Researcher: The target is limonene-1,2-epoxide hydrolase from Mycobacteriaceae: MTDDAPDPPLPIATDHTAIVQKFLFAMAEQDFDTIESLAAPDLVWQNVGLPTLRGRSRIMKLLRRGEGKFGFLVKFHRIAADERSREERSGTDERSREGQTGTGSTVLTERTDALIFGPLRLQFWVCGTFEINDAGQITLWRDYFDFFDAMVKAPLRAVAGLAVPSLRPTF

The starting binder is a nanobody, numbered sequentially along its chain: EVQLVESGGGLVQPGRSLTLSCAASGSDISRLSLGWYRQAPGKQRELVAAILSENIVYADSVKGRFTISRDNAKNSIYLQMNSLRPEDTALYYCARLRLSKDTVDYWGQGTQVTVSS

Predicted structure:
């Protein structure tokens, strides 16, 4: 089909959860320009238990160094945005109103992520917290994963999949 | 560049089943986001089912009746359509999705499904 009609809607949500989905799908597609456009200048990237990385420029430099070195895939099991109004985090007198302070939009995810190194597929559970500012950019990217799952079980599953293709981890 | 060729369309009676196939060439589909869309006469093209980086989604109107699947060895995706209804009549397209860009990169030529007595 080569007509001029607008593309039909993609199967992604249209709220702040869509921003997080696009960010992680851009990771999977190695679309670093899109990743950067969705990252706030003061982005904080946390993998809990490891040192925190701060600053979009530094984080993007690290991500771009990984280009072409491995693949990334993501399966969303759950994704939810905080139901608090974005107006609660505006410049109005937010600290004294209704007992809640204005915070950025928060998106929570439960995922399975996969890192692909040639035939090796390292697949592990991740829960993540994302904060999003008024400009629709991510200010916090915090992933939680269990070190035993990620460092022991996932490599064992990956190796088993090399030896017996039917055991290869999949979503 | 990926090329997508749909097949399996036809005329079927209501309540019957049909399987659509989409064979890909020019690229390995194992990590691509691919989907099925349909366009009924006089209506806009709409999503039916998709595999988004291995995440499966369905339109509400087909959930429970249609199943999308991927066979990486045959470099193909499939749409199993059960309990077909006259409102499922449409031209069905296979599409390669670029989620980071909010675009469809490639459309197949389409295969007609007609559900009529």
């Amino acid at each position: 089909m080569t007509d001029d009609a607008p593309d039909p809607p993609l199967p992604i949500a249209t709220d702040h959860t869509a921003i997080v989905q696009k960010f992680l799908f851009a990771m999977a597609e190695q679309d670093f320009d899109t990743i950067e456009s969705l990252a706030a200048p003061d982005l904080v990237w946390q993998n809990v238990g490891l040192p925190t990385l701060r600053g979009r420029s530094r984080i993007m430099k690290l991500l771009r160094r990984g280009e072409g070195k491995f693949g990334f895939l993501v399966k969303f099991h759950r994704i939810a945005a905080d139901e608090r109004s974005r107006e609660e985090r505006s410049g109005t007198d937010e600290r004294s109103r209704e007992g809640q302070t204005g915070t950025g939009s928060t998106v929570l995810t439960e995922r399975t992520d996969a890192l692909i190194f040639g035939p090796l597929r390292l697949q592990f559970w991740v829960c993540g917290t994302f904060e999003i500012n008024d400009a629709g950019q991510i200010t916090l990217w915090r992933d939680y994963f269990d070190f035993f799952d990620a460092m022991v079980k996932a490599p064992l599953r990956a190796v088993a999949g090399l030896a017996v293709p039917s055991l290869r981890p999949t979503f | 560049e990926v090329q997508l060729v749909e097949s399996g369309g036809g005329l079927v009676q209501p309540g019957r089943s049909l399987t659509l196939s989409c064979a890909a060439s020019g690229s390995d589909i194992s990590r691509l986001s691919l989907g099925w869309y349909r366009q009924a006469p006089g209506k806009q093209r709409e999503l039916v089912a998709a595999i988004l980086s291995e995440n499966i989604v369905y339109a509400d109107s087909v959930k429970g009746r249609f199943t999308i699947s991927r066979d990486n060895a045959k470099n193909s995706i499939y749409l199993q359509m059960n309990s077909l209804r006259p409102e499922d009549t449409a031209l069905y397209y296979c599409a390669r999705l670029r989620l980071s860009k909010d675009t469809v990169d490639y459309w197949g030529q389409g295969t007609q499904v007609t559900v009529s007595s």

Modeller: Every structure and outcome here is a computed prediction, with nothing measured in a lab.

Researcher: Could K101R, in CDR3, cost the binder some of its grip on the target?

Modeller: No, the predicted grip stays about as before. Lysine forms a salt bridge with target D31. Arginine keeps it and adds a hydrogen bond to target T34, while binder S100 stops packing against D31. The trade appears even, and K101 stays.

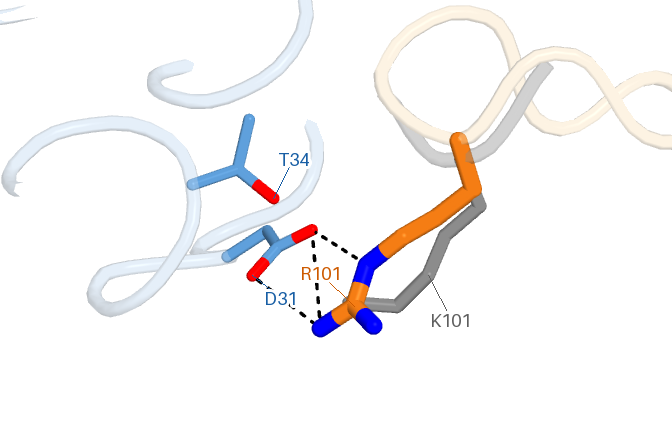
K101R, with the old side chain in gray, the new one in orange, and target D31 and T34 in blue. Throughout, dashed lines are the polar contacts of just the one model drawn; the text goes by what most predictions agree on, which may be fewer bonds.

Researcher: Does E54V, in CDR2, make the association less stable?

Modeller: No, the modelled association becomes more stable. Glutamate pairs with target R121 and rests against F171. Valine gives up the salt bridge but touches target L73 and K75 as well as F171, suggesting that nonpolar packing is worth more here than the charge pair. E54V is carried forward.

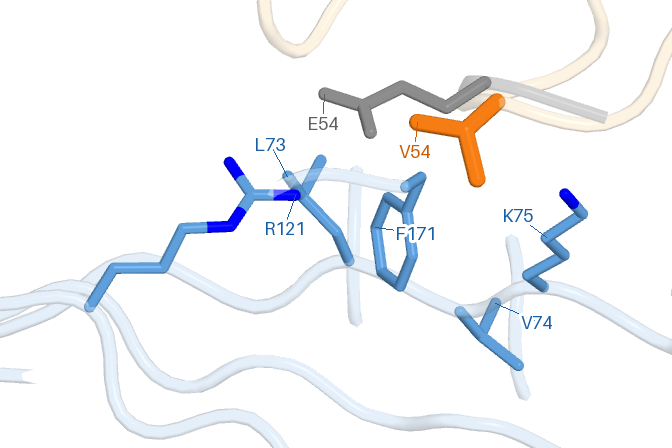
E54V beside target L73, K75, R121 and F171.

Researcher: Does R31I, in CDR1, retain, exceed or fall short of the binding of the best design so far?

Modeller: It exceeds it in the prediction, so R31I is kept too. Both side chains lie against target L73, and the contacts alone don't explain the gain. An uncharged, hydrophobic residue may simply be a better neighbour for that leucine.

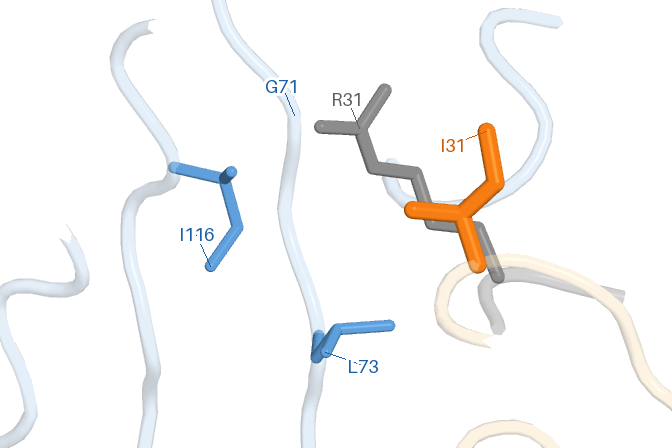
R31I with target G71, L73 and I116.

Researcher: With S53N in CDR2, does the binder still hold on as well?

Modeller: Yes, and it is predicted to hold on better. Asparagine preserves serine's contact with target F25 and its hydrogen bond to the V74 backbone, and also reaches L73. That extra reach may outweigh the packing lost between binder Y37, L52 and N55 and target P8, P11 and K75, respectively. S53N joins the best design so far.

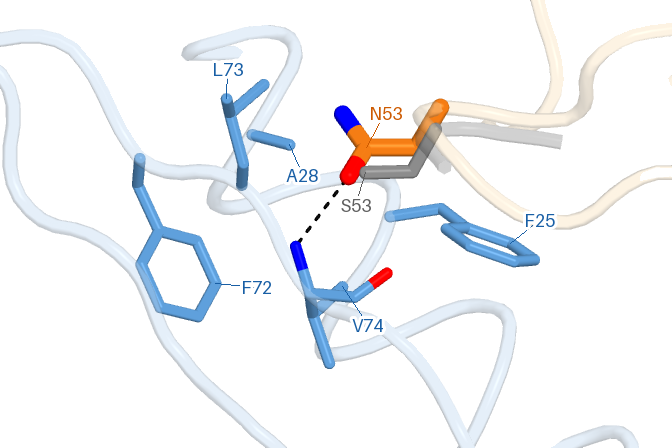
S53N among target F25, L73 and V74.

Researcher: True or false: the L52N variant, altered in CDR2, binds less tightly.

Modeller: True, predicted binding is far weaker. Leucine only grazes target F25, yet with asparagine the binder has no reliable placement on the target. So light a contact doesn't account for the loss. L52 stays.

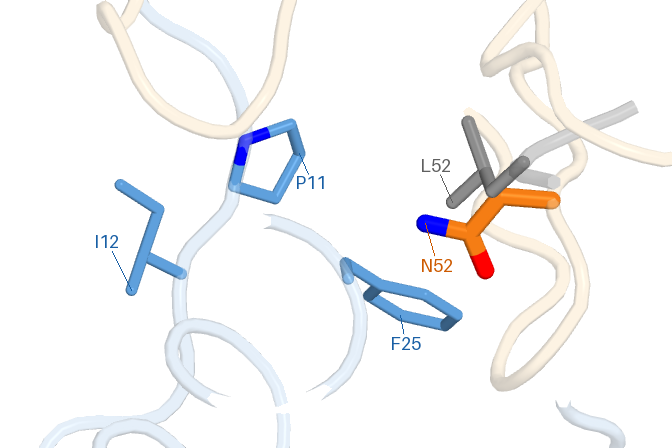
L52N near target P11, I12 and F25.

Researcher: What happens to binding with L52W instead?

Modeller: Computed binding gets far weaker, so leucine remains. Again the complex is too uncertain to read new contacts from. Tryptophan is hydrophobic but much bulkier, so nonpolar character alone seems insufficient beside target F25.

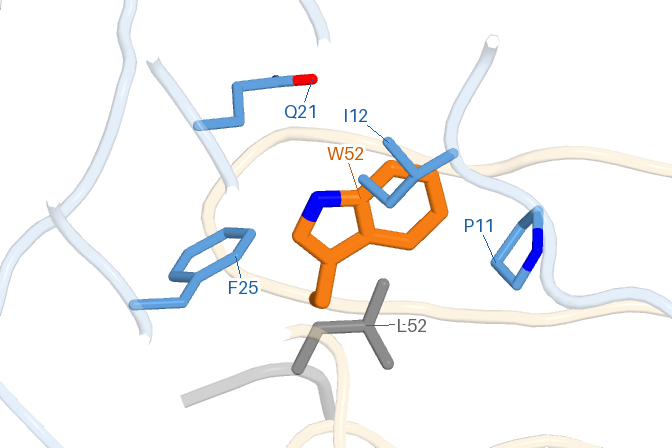
L52W with target P11, I12, Q21 and F25.

Researcher: Could S100Y, in CDR3, loosen the binder's grip?

Modeller: Yes, the predicted grip loosens greatly. Serine nestles against target A26, D31 and T34, hydrogen-bonds to E29 and D31, and also bonds to E29 through its own backbone. Tyrosine yields no trustworthy bound arrangement, perhaps because its ring cannot fit this close polar site. S100 is retained.

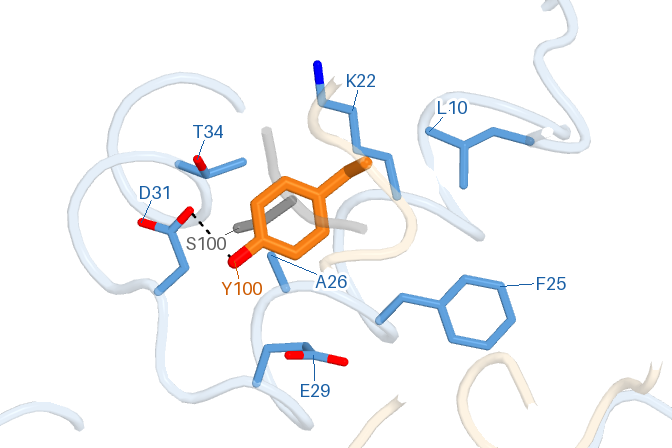
S100Y amid target A26, E29, D31 and T34.

Researcher: Back in CDR2, does L52V destabilize the association?

Modeller: Yes, the modelled association is far less stable, and the substitution is dropped. Valine makes firmer contact with target F25 than leucine does, and binder Y37 regains target P8, so the contacts leave this unexplained. Since polar, larger and smaller replacements all fare badly, leucine's particular shape may support the CDR2 loop.

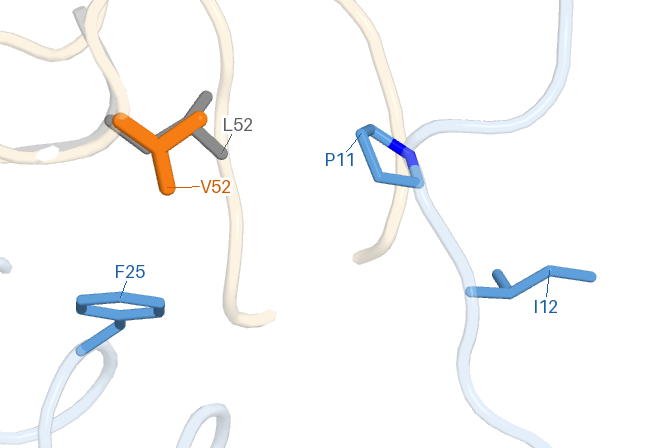
L52V alongside target P11, I12 and F25.

Researcher: Does N55Y, also in CDR2, match, exceed or fall short of the best design so far?

Modeller: It falls far short in predicted binding. Asparagine hydrogen-bonds to the backbone of target V74 and F76, along a strand. Tyrosine keeps the F76 bond and leans on target F25 and K75, but loses the V74 bond. The binder also shifts, and its N53 leaves target L73. The added packing apparently cannot replace the fit to the strand, so N55 stays.

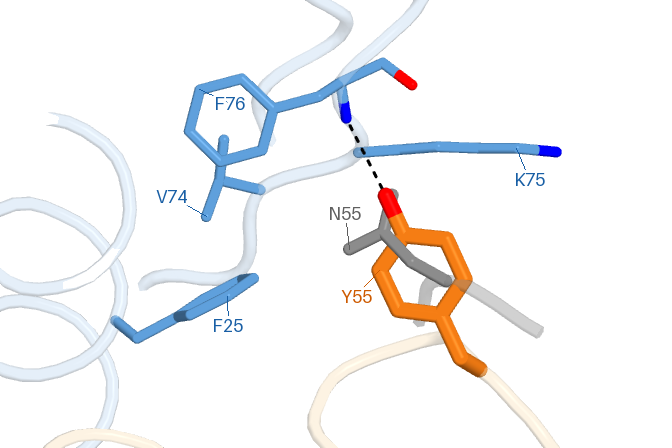
N55Y with target F25, V74, K75 and F76.

Researcher: Does the V54K variant, changed next door in CDR2, hold on as well as before?

Modeller: No, it is expected to hold on far less well. Lysine keeps valine's contacts with target L73, K75 and F171, but brings a positive charge close to target R121, the original glutamate's partner. Repulsion is the likely cause, despite some packing gained elsewhere. V54 remains.

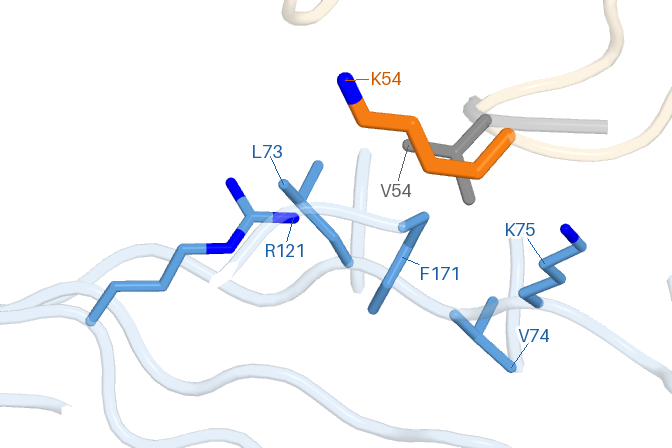
V54K near target L73, K75, R121 and F171.

Researcher: True or false: V104N, in CDR3, makes binding less tight.

Modeller: True, it is predicted to bind less tightly, and V104 stays. Valine has no consistent contact with the target, whereas asparagine touches target D7 and bonds to it through the binder's backbone. Packing also appears elsewhere, against target P8, L10 and P11. These gains don't explain the decline, but they show that added contacts need not improve a design.

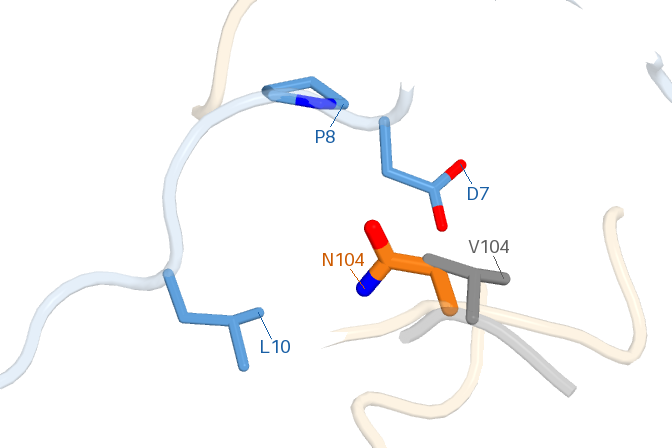
V104N beside target D7, P8 and L10.

Researcher: What happens if we go with V54I in CDR2?

Modeller: Modelled binding gets weaker, so valine is kept. Isoleucine still meets target K75 and F171 but loses L73, while binder Y37 and L97 pick up target P8 and L10. Both residues are branched and nonpolar, which suggests that exact size matters here as well as charge.

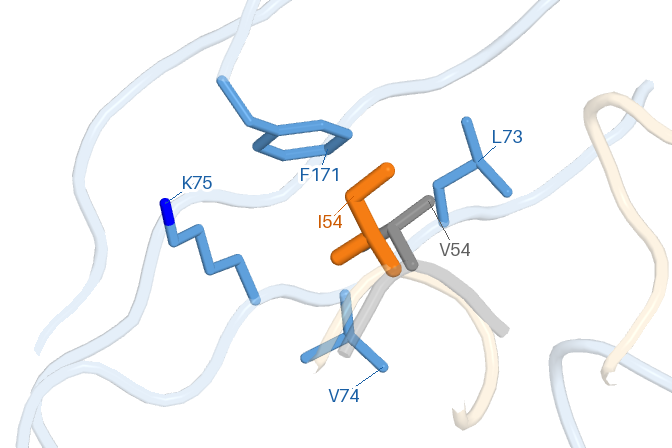
V54I among target L73, V74, K75 and F171.

Researcher: Could N55D, in the same loop, cost some grip?

Modeller: Yes, the computed grip loosens sharply. Aspartate gains a salt bridge with target K75 but loses the hydrogen bonds to the V74 and F76 backbone. Asparagine's amide can both donate and accept hydrogen bonds, whereas a carboxylate only accepts, which may be why a similar shape is not enough. N55 stays.

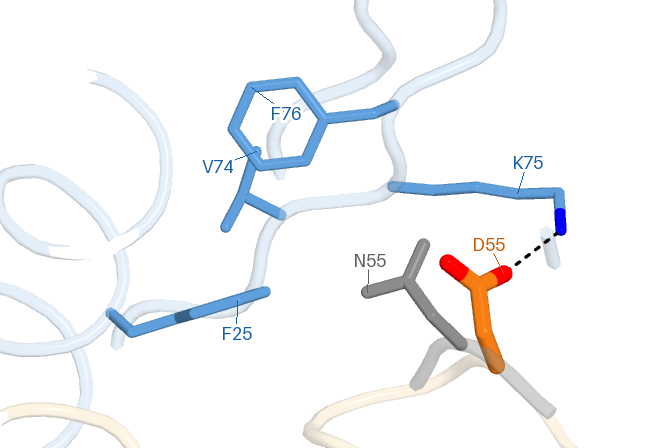
N55D alongside target F25, V74, K75 and F76.

Researcher: Does S100L, in CDR3, make the complex less stable?

Modeller: Yes, it is predicted to be far less stable, and serine remains. No dependable binding position emerges. Leucine is larger and lacks the hydroxyl that serine offers target E29 and D31. Together with the tyrosine result, this suggests that the site needs a small polar residue.

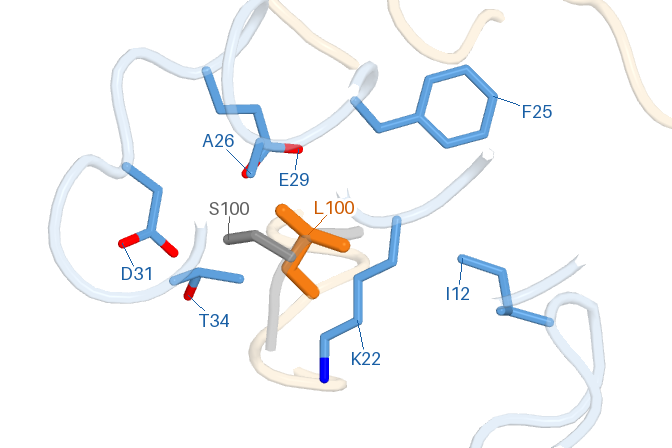
S100L with target A26, E29, D31 and T34.

Researcher: Does N53W, in CDR2, retain the binding of the best design so far, exceed it or fall short?

Modeller: Its modelled binding falls far short, so N53 stays. Tryptophan keeps contact with target F25 and L73 and adds A28, but loses the hydrogen bond to the V74 backbone that both serine and asparagine make. The binder moves: its V54 leaves target L73, and its N55 loses the bond to target F76. The bulky ring probably pushes CDR2 out of line with the strand, and gains elsewhere, including a hydrogen bond from binder S30 to target R121, don't compensate.

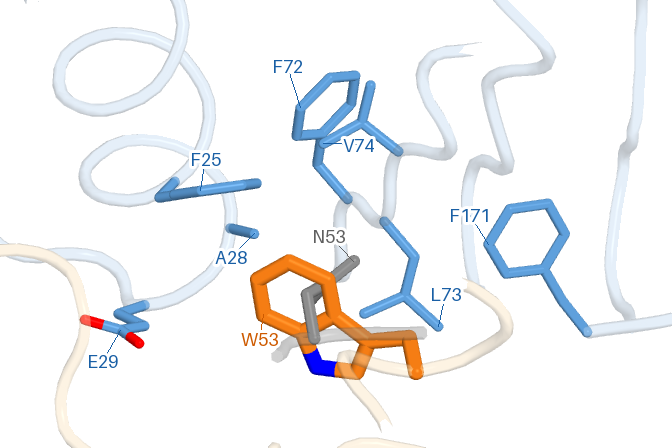
N53W amid target F25, A28, L73 and V74.

Researcher: With S30F in CDR1, does the binder hold on as well as before?

Modeller: No, its predicted hold is far weaker. Serine just brushes target L73, and phenylalanine finds no lasting partner. The binder settles differently, pairing its R98 with target E29 while its V54 loses target L73. The damage may therefore come indirectly, through that repositioning. S30 stays.

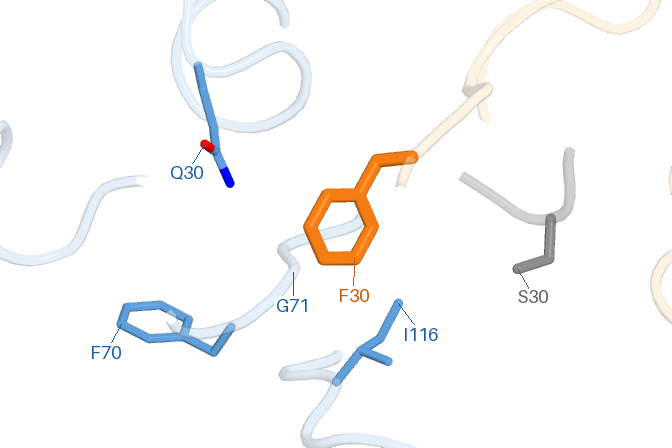
S30F, with the old binder laid onto the new pose, near target Q30, F70, G71 and I116.

Researcher: Which design is best overall?

Modeller: The one carrying R31I, S53N and E54V. It is predicted to bind far better than the starting nanobody, with moderate confidence in the modelled interface.

Its sequence is: EVQLVESGGGLVQPGRSLTLSCAASGSDISILSLGWYRQAPGKQRELVAAILNVNIVYADSVKGRFTISRDNAKNSIYLQMNSLRPEDTALYYCARLRLSKDTVDYWGQGTQVTVSS

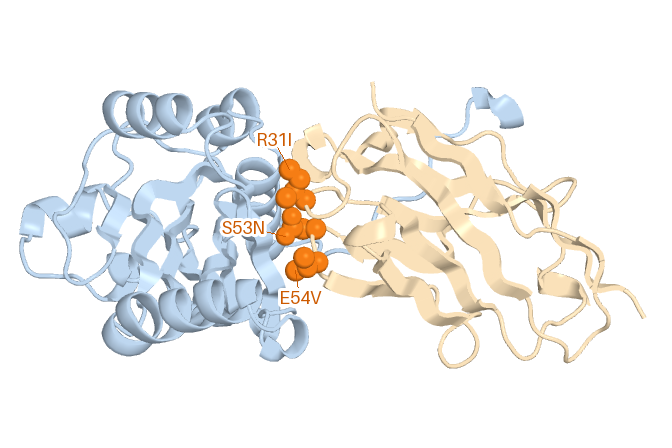
The whole final complex, with the target in pale blue, the binder in pale orange, and binder I31, N53 and V54 as orange spheres.

Researcher: What does this target want from a binder?

Modeller: The predictions favor a close fit to both a strand and a neighbouring helical patch. At the strand, binder N53 and N55 supply compact, neutral amides that hydrogen-bond to the target backbone, both at V74 and N55 also at F76. Nonpolar side chains complete the fit, with binder I31 against target L73 and the small V54 against target L73, K75 and F171. Leucine is favored at binder position 52 despite its slight direct contact.

At the helical patch, the small, polar binder S100 bonds to target E29 and D31. Binder position 101 offers D31 a positive charge, with lysine and arginine serving about equally. Binder L99 rests on target F25 and bonds to E29 through its backbone, though no variant tests it.

The predictions disfavor bulky replacements at binder positions 30, 52, 53, 55 and 100, asparagine or valine at 52, lysine or even isoleucine at 54, aspartate at 55, and asparagine at 104. They favor preserving the hydrogen bonds to the target's strand over trading them for extra packing or a salt bridge.